Antibody variants against a bacterial DUF5678 domain-containing protein

Target, the DUF5678 domain-containing protein: MEEISKEKLSLKEFEKKPDGSWVCVQNADLMTKSGKVIRVLPGTVFRKGCPLWGCEVAEALDEVSAVQ

Starting antibody Fv, with VH and VL each numbered sequentially: VH: EVQLVQSGAEVKKPGSSVKVSCKASGGTSNNYLYSWVRQAPGQGLEWMGVILQSRQTTNYAQKFQGRVTITADESTSTAYMELSSLRSEDTAVYYCARINRLYDEGPSWGQGTLVTVSS VL: NFMLTQPHSVSESPGKTVTISCTRSSGGEGGVNVQWYQQRPGSAPTTVIYEASNRPSGVPDRFSGSIDSSSNSASLTISGLKTEDEADYYCQSNDNELRARVFGGGTKLTVL

Predicted complex (target, then binder):
């Protein structure tokens, strides 16, 4: 399982939906801890327990939003 | 249930431009993505581009970069696709497709607009 | 960038089950956001599956979607086949490198 680099994760490109999932609302890049860059387009949905690109992106977004 | 009503069929000459509209019936439209997809006669679906209405963020397929412009007008609940420098191979039915980013059950589709490019 | 490959046509008898495949040309994503669209002749597409396996409201439960991660493919399965299911079916996914949506080539389903 790849991990998202939470230190480089910005929240302005994402919105939390009423059902608790996240949606991309701007062209965005995610960086993994291994250094891979993943390009994300608007409309992409991230749900807990549904990894994309081997990453739990929704979990990462929840963790970053809880600190900020 | 939301209906997407597109503008009527058009006949265009090579080198000209076409602008197709897609109007959503019903409520306010500030949380939508609009995609434009075309289908040449006897062919499959081909994605052209998308706009996120609230941020006015666009992405276009590489094939159409420089020729396509997608816009959206929140006050009228209408999205537009303009394709310039038309060629005969641009003859197709043009569809709009709309996703509600808050309640996404896949896109709703407009009825299609036939654009015929002939000399 | 990648392609989505579908069989050109499939056929089956009423009451039977058909499966339409959608295979990604390069490895990686297991099809989690694959959508399936039905297009009857002369009509606009309609969504029958979103996010790989979910049915929009009003779509019969005889339509189902699945993923086979070992083969980088997604499948649309239609059980209890009816003559009204005769249509073209398209899968669609995202190419994140190009920030683009990608359609498969389409599959013509004939119900004999």
């Amino acid at each position: 399982m790849e991990e998202i680099s939470k230190e480089k994760l910005s929240l302005k490109e994402f919105e939390k939906k009423p059902d608790g999932s996240w949606v991309c609302v701007q062209n965005a890049d995610l960086m993994t801890k291994s250094g891979k860059v993943i390009r994300v387009l608007p409309g992409t949905v991230f749900r807990k327990g549904c990894p994309l690109w081997g990453c739990e992106v929704a979990e990462a977004l929840d963790e970053v939003s809880a600190v900020q | 249930e939301v209906q997407l009503v597109q503008s009527g069929a058009e006949v265009k000459k090579p080198g000209s431009s076409v602008k197709v509209s897609c109007k959503a019936s019903g409520g306010t439209s500030n949380n939508y993505l609009y995609s434009w997809v075309r289908q040449a006669p006897g062919q499959g679906l081909e994605w052209m581009g998308v706009i996120l209405q609230s941020r006015q963020t666009t992405n276009y397929a590489q094939k159409f970069q420089g020729r396509v412009t997608i816009t959206a007008d929140e006050s009228t609940s209408t999205a537009y696709m303009e394709l310039s420098s038309l060629r005969s191979e641009d003859t197709a039915v043009y569809y709009c497709a709309r996703i509600n980013r808050l309640y996404d059950e896949g896109p709703s589709w407009g009825q299609g607009t036939l654009v015929t490019v002939s000399s | 960038n990648f392609m989505l490959t579908q069989p050109h046509s499939v056929s089956e008898s009423p009451g039977k089950t058909v499966t339409i495949s959608c295979t990604r040309s390069s490895g990686g994503e297991g099809g989690v956001n694959v959508q399936w669209y039905q297009q009857r002749p002369g009509s606009a597409p309609t969504t029958v599956i979103y996010e790989a396996s979910n049915r929009p409201s009003g779509v019969p439960d005889r339509f189902s979607g699945s993923i086979d991660s070992s083969s980088n493919s997604a499948s649309l399965t239609i059980s209890g086949l009816k003559t009204e299911d005769e249509a073209d079916y398209y899968c669609q996914s995202n190419d994140n490198e190009l920030r683009a949506r990608v359609f498969g080539g389409g599959t013509k389903l004939t119900v004999l």

All structures and binding outcomes here are computational predictions, and none has been measured.

The first design carries VH Arg101Ile in CDR-H3, and predicted affinity increases greatly. Arginine forms a salt bridge with target Glu15 and lies against Val23, whereas isoleucine rests on target Val25 and Gly43. The salt bridge from VH Arg55 to target Glu15 also disappears, so a compact hydrophobic side chain seems worth more on this valine-bearing surface than those charge pairs. This design becomes the template, on which further replacements are made.

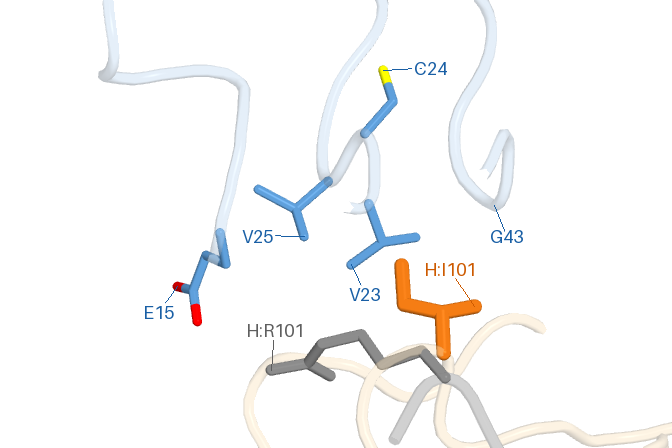
VH Arg101Ile, with the old side chain in gray, the new in orange, and target residues including Glu15, Val23, Val25 and Gly43 in blue. Only one of the repeated predictions is pictured each time, with dashes for its possible hydrogen bonds; the discussion ignores those that don't recur across predictions.

With VH Asn59Gln/Ile101Gln, predicted affinity decreases sharply. In CDR-H2, Gln59 keeps the hydrogen bond to target Asn27 and adds contact with Leu41, but VH Gln101 only grazes the target where isoleucine was packed. Lost hydrophobic contact is a plausible cause, although the two replacements cannot be separated. The template stays.

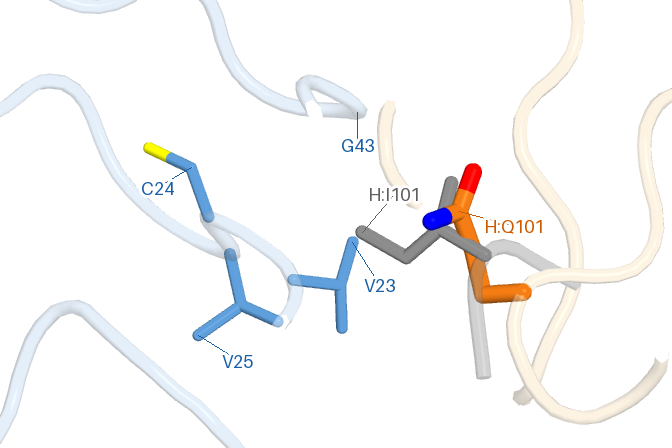
VH Ile101Gln beside target Val23, Val25 and Gly43.

VL Arg99Lys, in CDR-L3, causes a large decrease in predicted affinity and is dropped. Arginine lies along target Asn27, Arg39 and Leu41, pairs with Asp29, and hydrogen-bonds to the backbone of Ala28 and Val40. Lysine keeps the charge but lacks the flat guanidinium group that may sustain this network. Its complex cannot be modelled reliably, so that explanation is tentative.

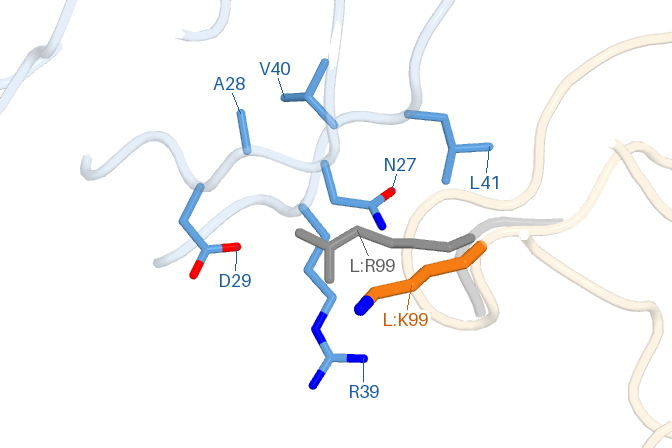
VL Arg99Lys with target Asn27, Asp29, Arg39 and Leu41.

At the same position, VL Arg99Tyr increases predicted affinity. Tyrosine gives up the salt bridge and backbone bonds, but hydrogen-bonds to target Asp29 and sits against Asn27, Arg39 and Val40. A neutral ring probably helps by offering a flat surface without putting positive charge beside target Arg39. The replacement joins the template.

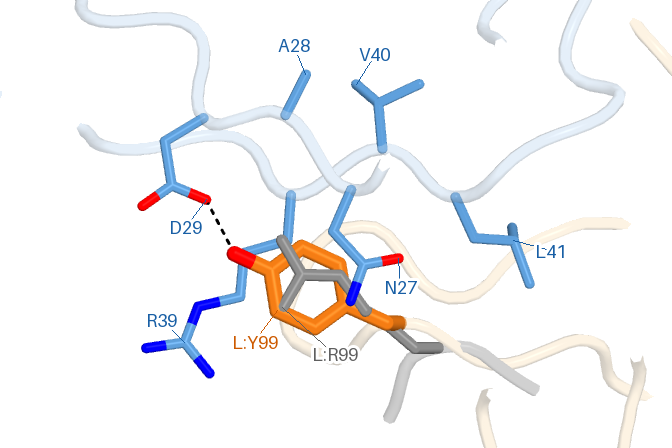
VL Arg99Tyr among target Asn27, Asp29, Arg39 and Val40.

Combining VH Leu52Lys/VL Asn33Asp decreases predicted affinity steeply, and neither is kept. In CDR-H2, leucine covers target Val25 and Pro42, while lysine retains only Val25. In CDR-L1, aspartate loses asparagine's hydrogen bond to the backbone of target Val45. Each brings a charge with no evident partner, so either or both could be responsible.

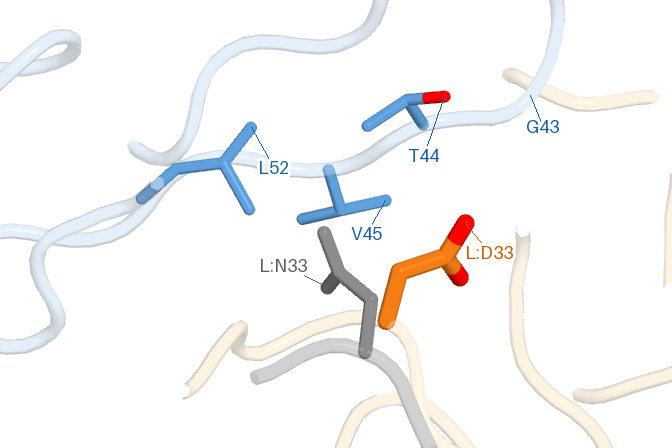
VL Asn33Asp near target Gly43, Thr44 and Val45.

VL Asn96Tyr, in CDR-L3, raises predicted affinity and enters the template. The backbone hydrogen bond with target Arg39 persists, while packing shifts from target Trp53 to Ile38, Val40 and Leu52. The ring appears to suit this hydrophobic patch, though a backbone bond gained between VL Glu97 and target Arg39 may also contribute.

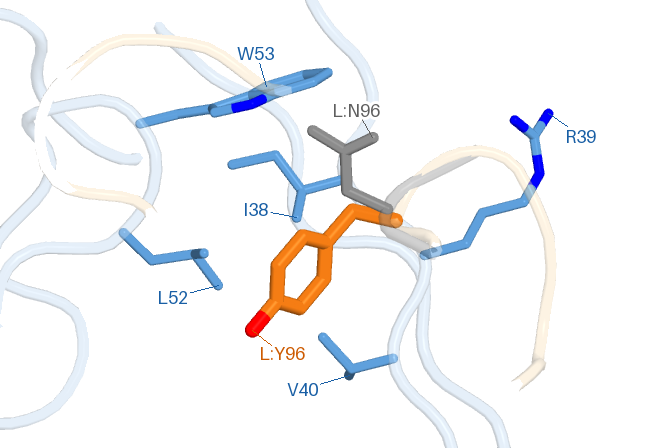
VL Asn96Tyr with target Ile38, Val40, Leu52 and Trp53.

For the CDR-L1 pair VL Glu29Asp/Gly30Phe, predicted affinity increases. Glutamate only brushes target Trp53 and Gly54, whereas the shorter aspartate meets Leu52 and hydrogen-bonds to the Trp53 backbone. VL position 30 makes little contact before or after. Nearby, VL Val32 and Asn33 gain packing against target Val45 and Thr44, respectively, suggesting that the whole loop settles more closely. Neither replacement can be credited alone, and both are carried forward.

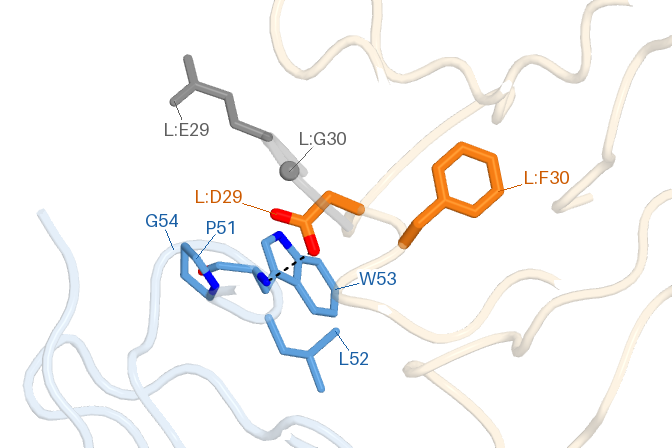
VL Glu29Asp/Gly30Phe near target Pro51, Leu52, Trp53 and Gly54, with the old binder superimposed on the new pose.

VL Gly27Val leaves predicted affinity essentially unchanged and is not retained. This CDR-L1 glycine scarcely reaches target Trp53, and valine finds no consistent contact. VL Asp29 gains packing against that tryptophan, but the added side chain itself seems to have nothing to bury against.

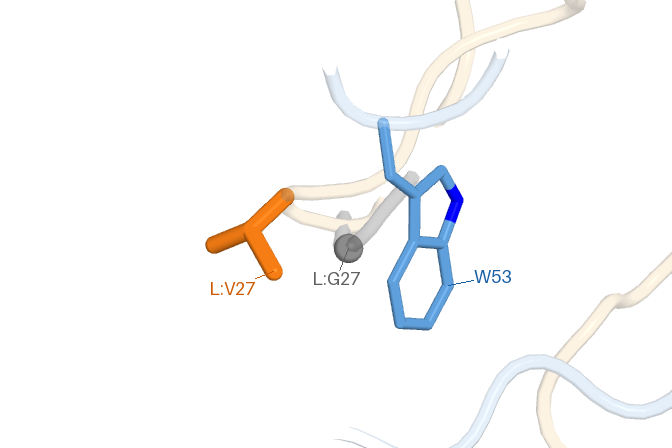
VL Gly27Val and target Trp53.

With VH Arg55Lys in CDR-H2, predicted affinity holds level. Arginine touches target Val25 and hydrogen-bonds to Gln26 and the Lys12 backbone, while lysine simply leans on Gln26. Those bonds apparently add little, as often happens when water can satisfy the same groups. The template keeps arginine.

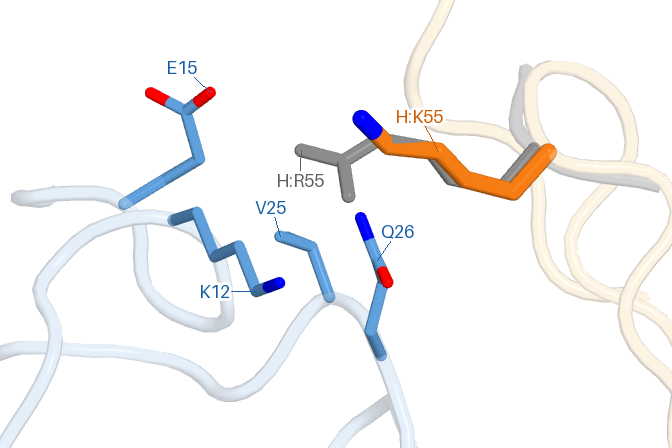
VH Arg55Lys beside target Lys12, Val25 and Gln26.

VH Leu52Ile makes no appreciable difference to predicted affinity, so leucine stays. Isoleucine keeps the contact with target Pro42 but loses Val25, which VH Ile101 picks up. Neighboring hydrophobic residues may be able to share the job of covering this surface.

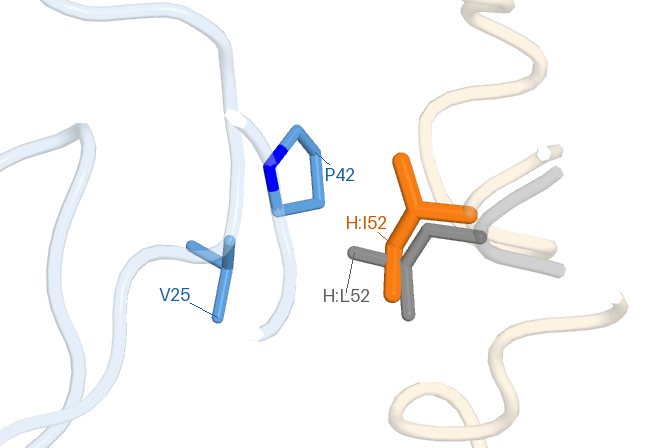
VH Leu52Ile with target Val25 and Pro42.

After VL Arg101Gln in CDR-L3, predicted affinity is about the same. Glutamine largely withdraws from target Leu41, where arginine was packed, and VL Asn94 gains that contact. Positive charge looks dispensable here, but the template is unaltered.

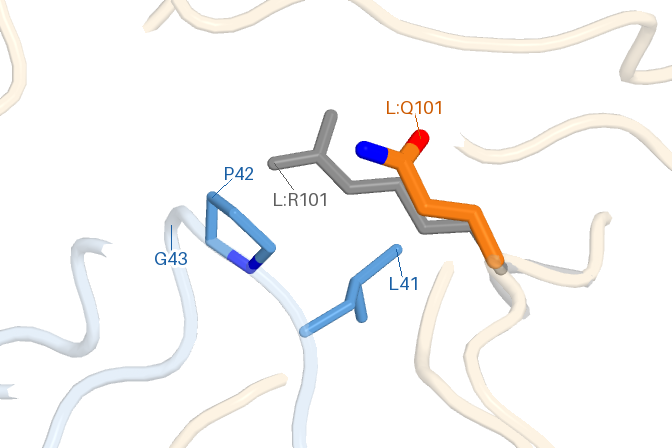
VL Arg101Gln near target Leu41, Pro42 and Gly43.

The design with VH Leu102Trp/VL Leu98Gln roughly matches the template in predicted affinity and is set aside. In CDR-H3, tryptophan exchanges leucine's contact with target Lys17 for packing against Pro18 and a hydrogen bond to Glu15. In CDR-L3, either residue at position 98 only skims target Arg39. This may be an even trade, though the individual effects are unknown.

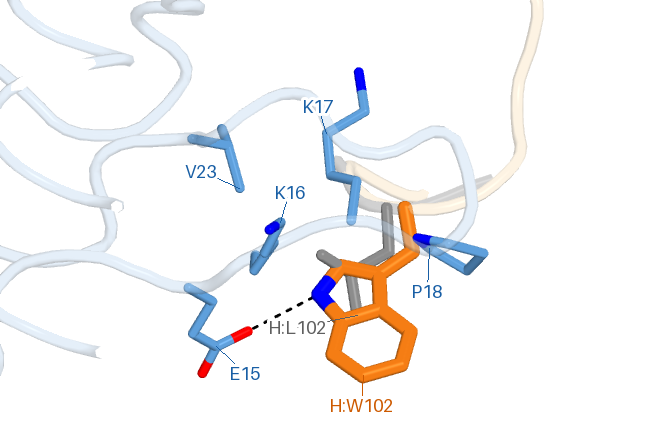
VH Leu102Trp beside target Glu15, Lys17 and Pro18.

VL Tyr99Phe keeps predicted affinity steady. Removing the hydroxyl removes the hydrogen bond to target Asp29, yet the ring still meets Asn27, Arg39 and Val40 and adds Ala28 and Leu41. This suggests that the neutral aromatic ring matters more than the hydroxyl. Tyrosine remains in the template.

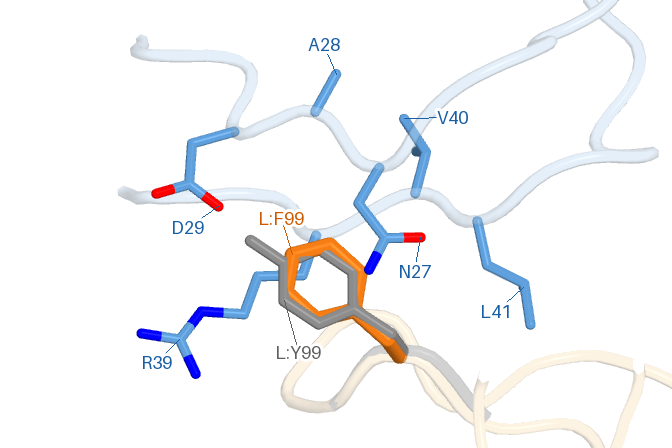
VL Tyr99Phe among target Asn27, Asp29, Arg39 and Leu41.

Together, VL Gly27Val/Val32Tyr produce no clear shift in predicted affinity, and neither is adopted. VL Val27 again has no stable partner, while VL position 32 moves from target Val45 to Cys50. VL Asn33 loses its contact with target Thr44 and its bond to the Val45 backbone, so the larger ring may rearrange CDR-L1 contacts without net benefit.

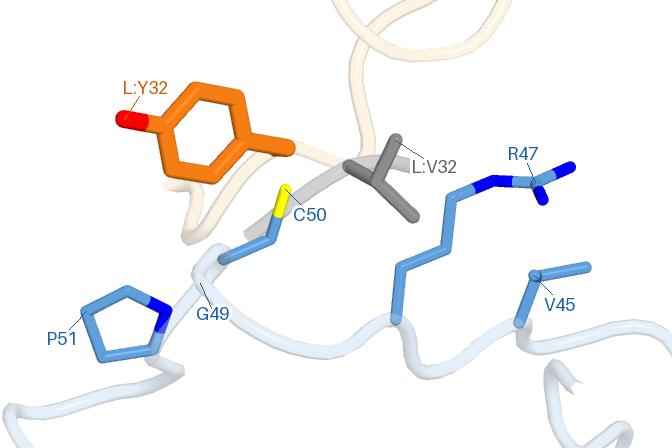
VL Val32Tyr with target Val45, Arg47 and Cys50.

With VL Gly27Ile, predicted affinity hardly moves, and glycine is retained. As with valine, the faint contact with target Trp53 goes and VL Asp29 packs there instead. Extra hydrophobic bulk seems wasted at this edge of the interface.

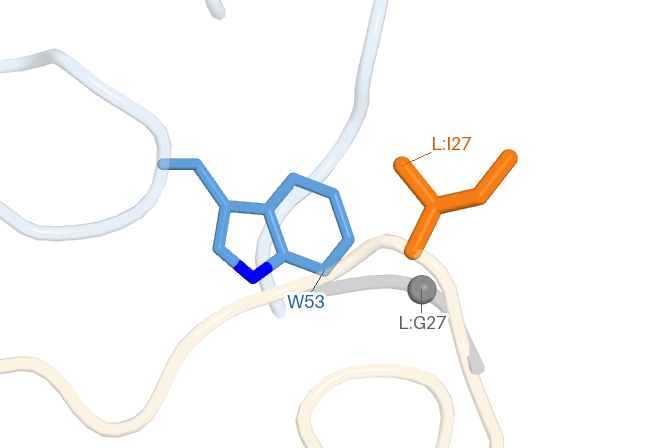
VL Gly27Ile and target Trp53.

The reversion VL Tyr96Asn leaves predicted affinity similar to that of the template, which keeps tyrosine. Asparagine loses target Val40 but still reaches Ile38, Leu52 and Trp53, and it adds a second hydrogen bond to the Arg39 backbone. Tyrosine's earlier advantage thus appears to depend on context: with CDR-L1 altered, the smaller residue may fit this patch equally well.

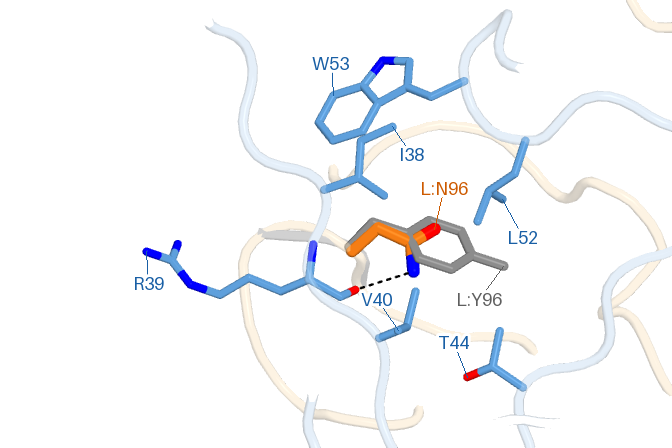
VL Tyr96Asn beside target Ile38, Arg39, Leu52 and Trp53.

VL Glu51Asp, in CDR-L2, has little effect on predicted affinity and is not kept. Both acids form salt bridges with target Lys17 and Arg47 and touch Val45. Aspartate also avoids a close approach to the negative charge of target Asp19, and the contacts do not explain why this brings no gain.

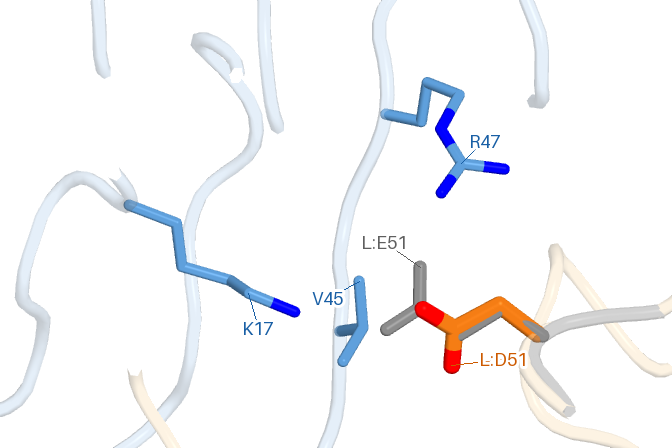
VL Glu51Asp with target Lys17, Val45 and Arg47.

The best design overall carries VH Arg101Ile and VL Glu29Asp/Gly30Phe/Asn96Tyr/Arg99Tyr. Its predicted affinity is far above that of the start, and its interface is modelled with confidence.

Its sequence is: VH: EVQLVQSGAEVKKPGSSVKVSCKASGGTSNNYLYSWVRQAPGQGLEWMGVILQSRQTTNYAQKFQGRVTITADESTSTAYMELSSLRSEDTAVYYCARINILYDEGPSWGQGTLVTVSS VL: NFMLTQPHSVSESPGKTVTISCTRSSGGDFGVNVQWYQQRPGSAPTTVIYEASNRPSGVPDRFSGSIDSSSNSASLTISGLKTEDEADYYCQSNDYELYARVFGGGTKLTVL

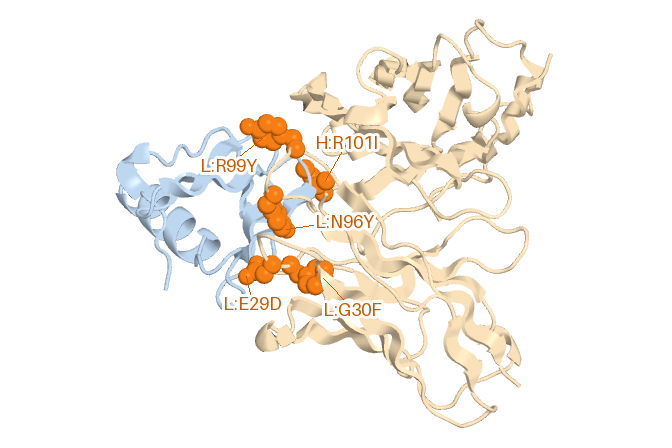
The whole final complex, with the target in pale blue, the binder in pale orange, and side chains that differ from the start as orange spheres.

Against this target, the predictions favor uncharged packing at two main positions: a compact hydrophobic residue at VH 101, by target Val23 and Val25, and tyrosine or phenylalanine at VL 99, against target Asn27, Arg39 and Val40. Leucine or isoleucine suits VH 52, over target Pro42. The target patch around Leu52 and Trp53 is served by the VL Asp29/Phe30 pair and by VL 96, where tyrosine helps before that pair is present and asparagine does as well afterward. Either acid at VL 51 pairs with target Lys17 and Arg47.

The predictions argue against arginine at VH 101 and positive charge at VL 99, especially lysine. They also disfavor VH Gln59/Gln101 and VH Lys52/VL Asp33, each tested only as a pair. Added bulk at VL 27, lysine at VH 55 and glutamine at VL 101 are tolerated but bring no predicted gain in affinity.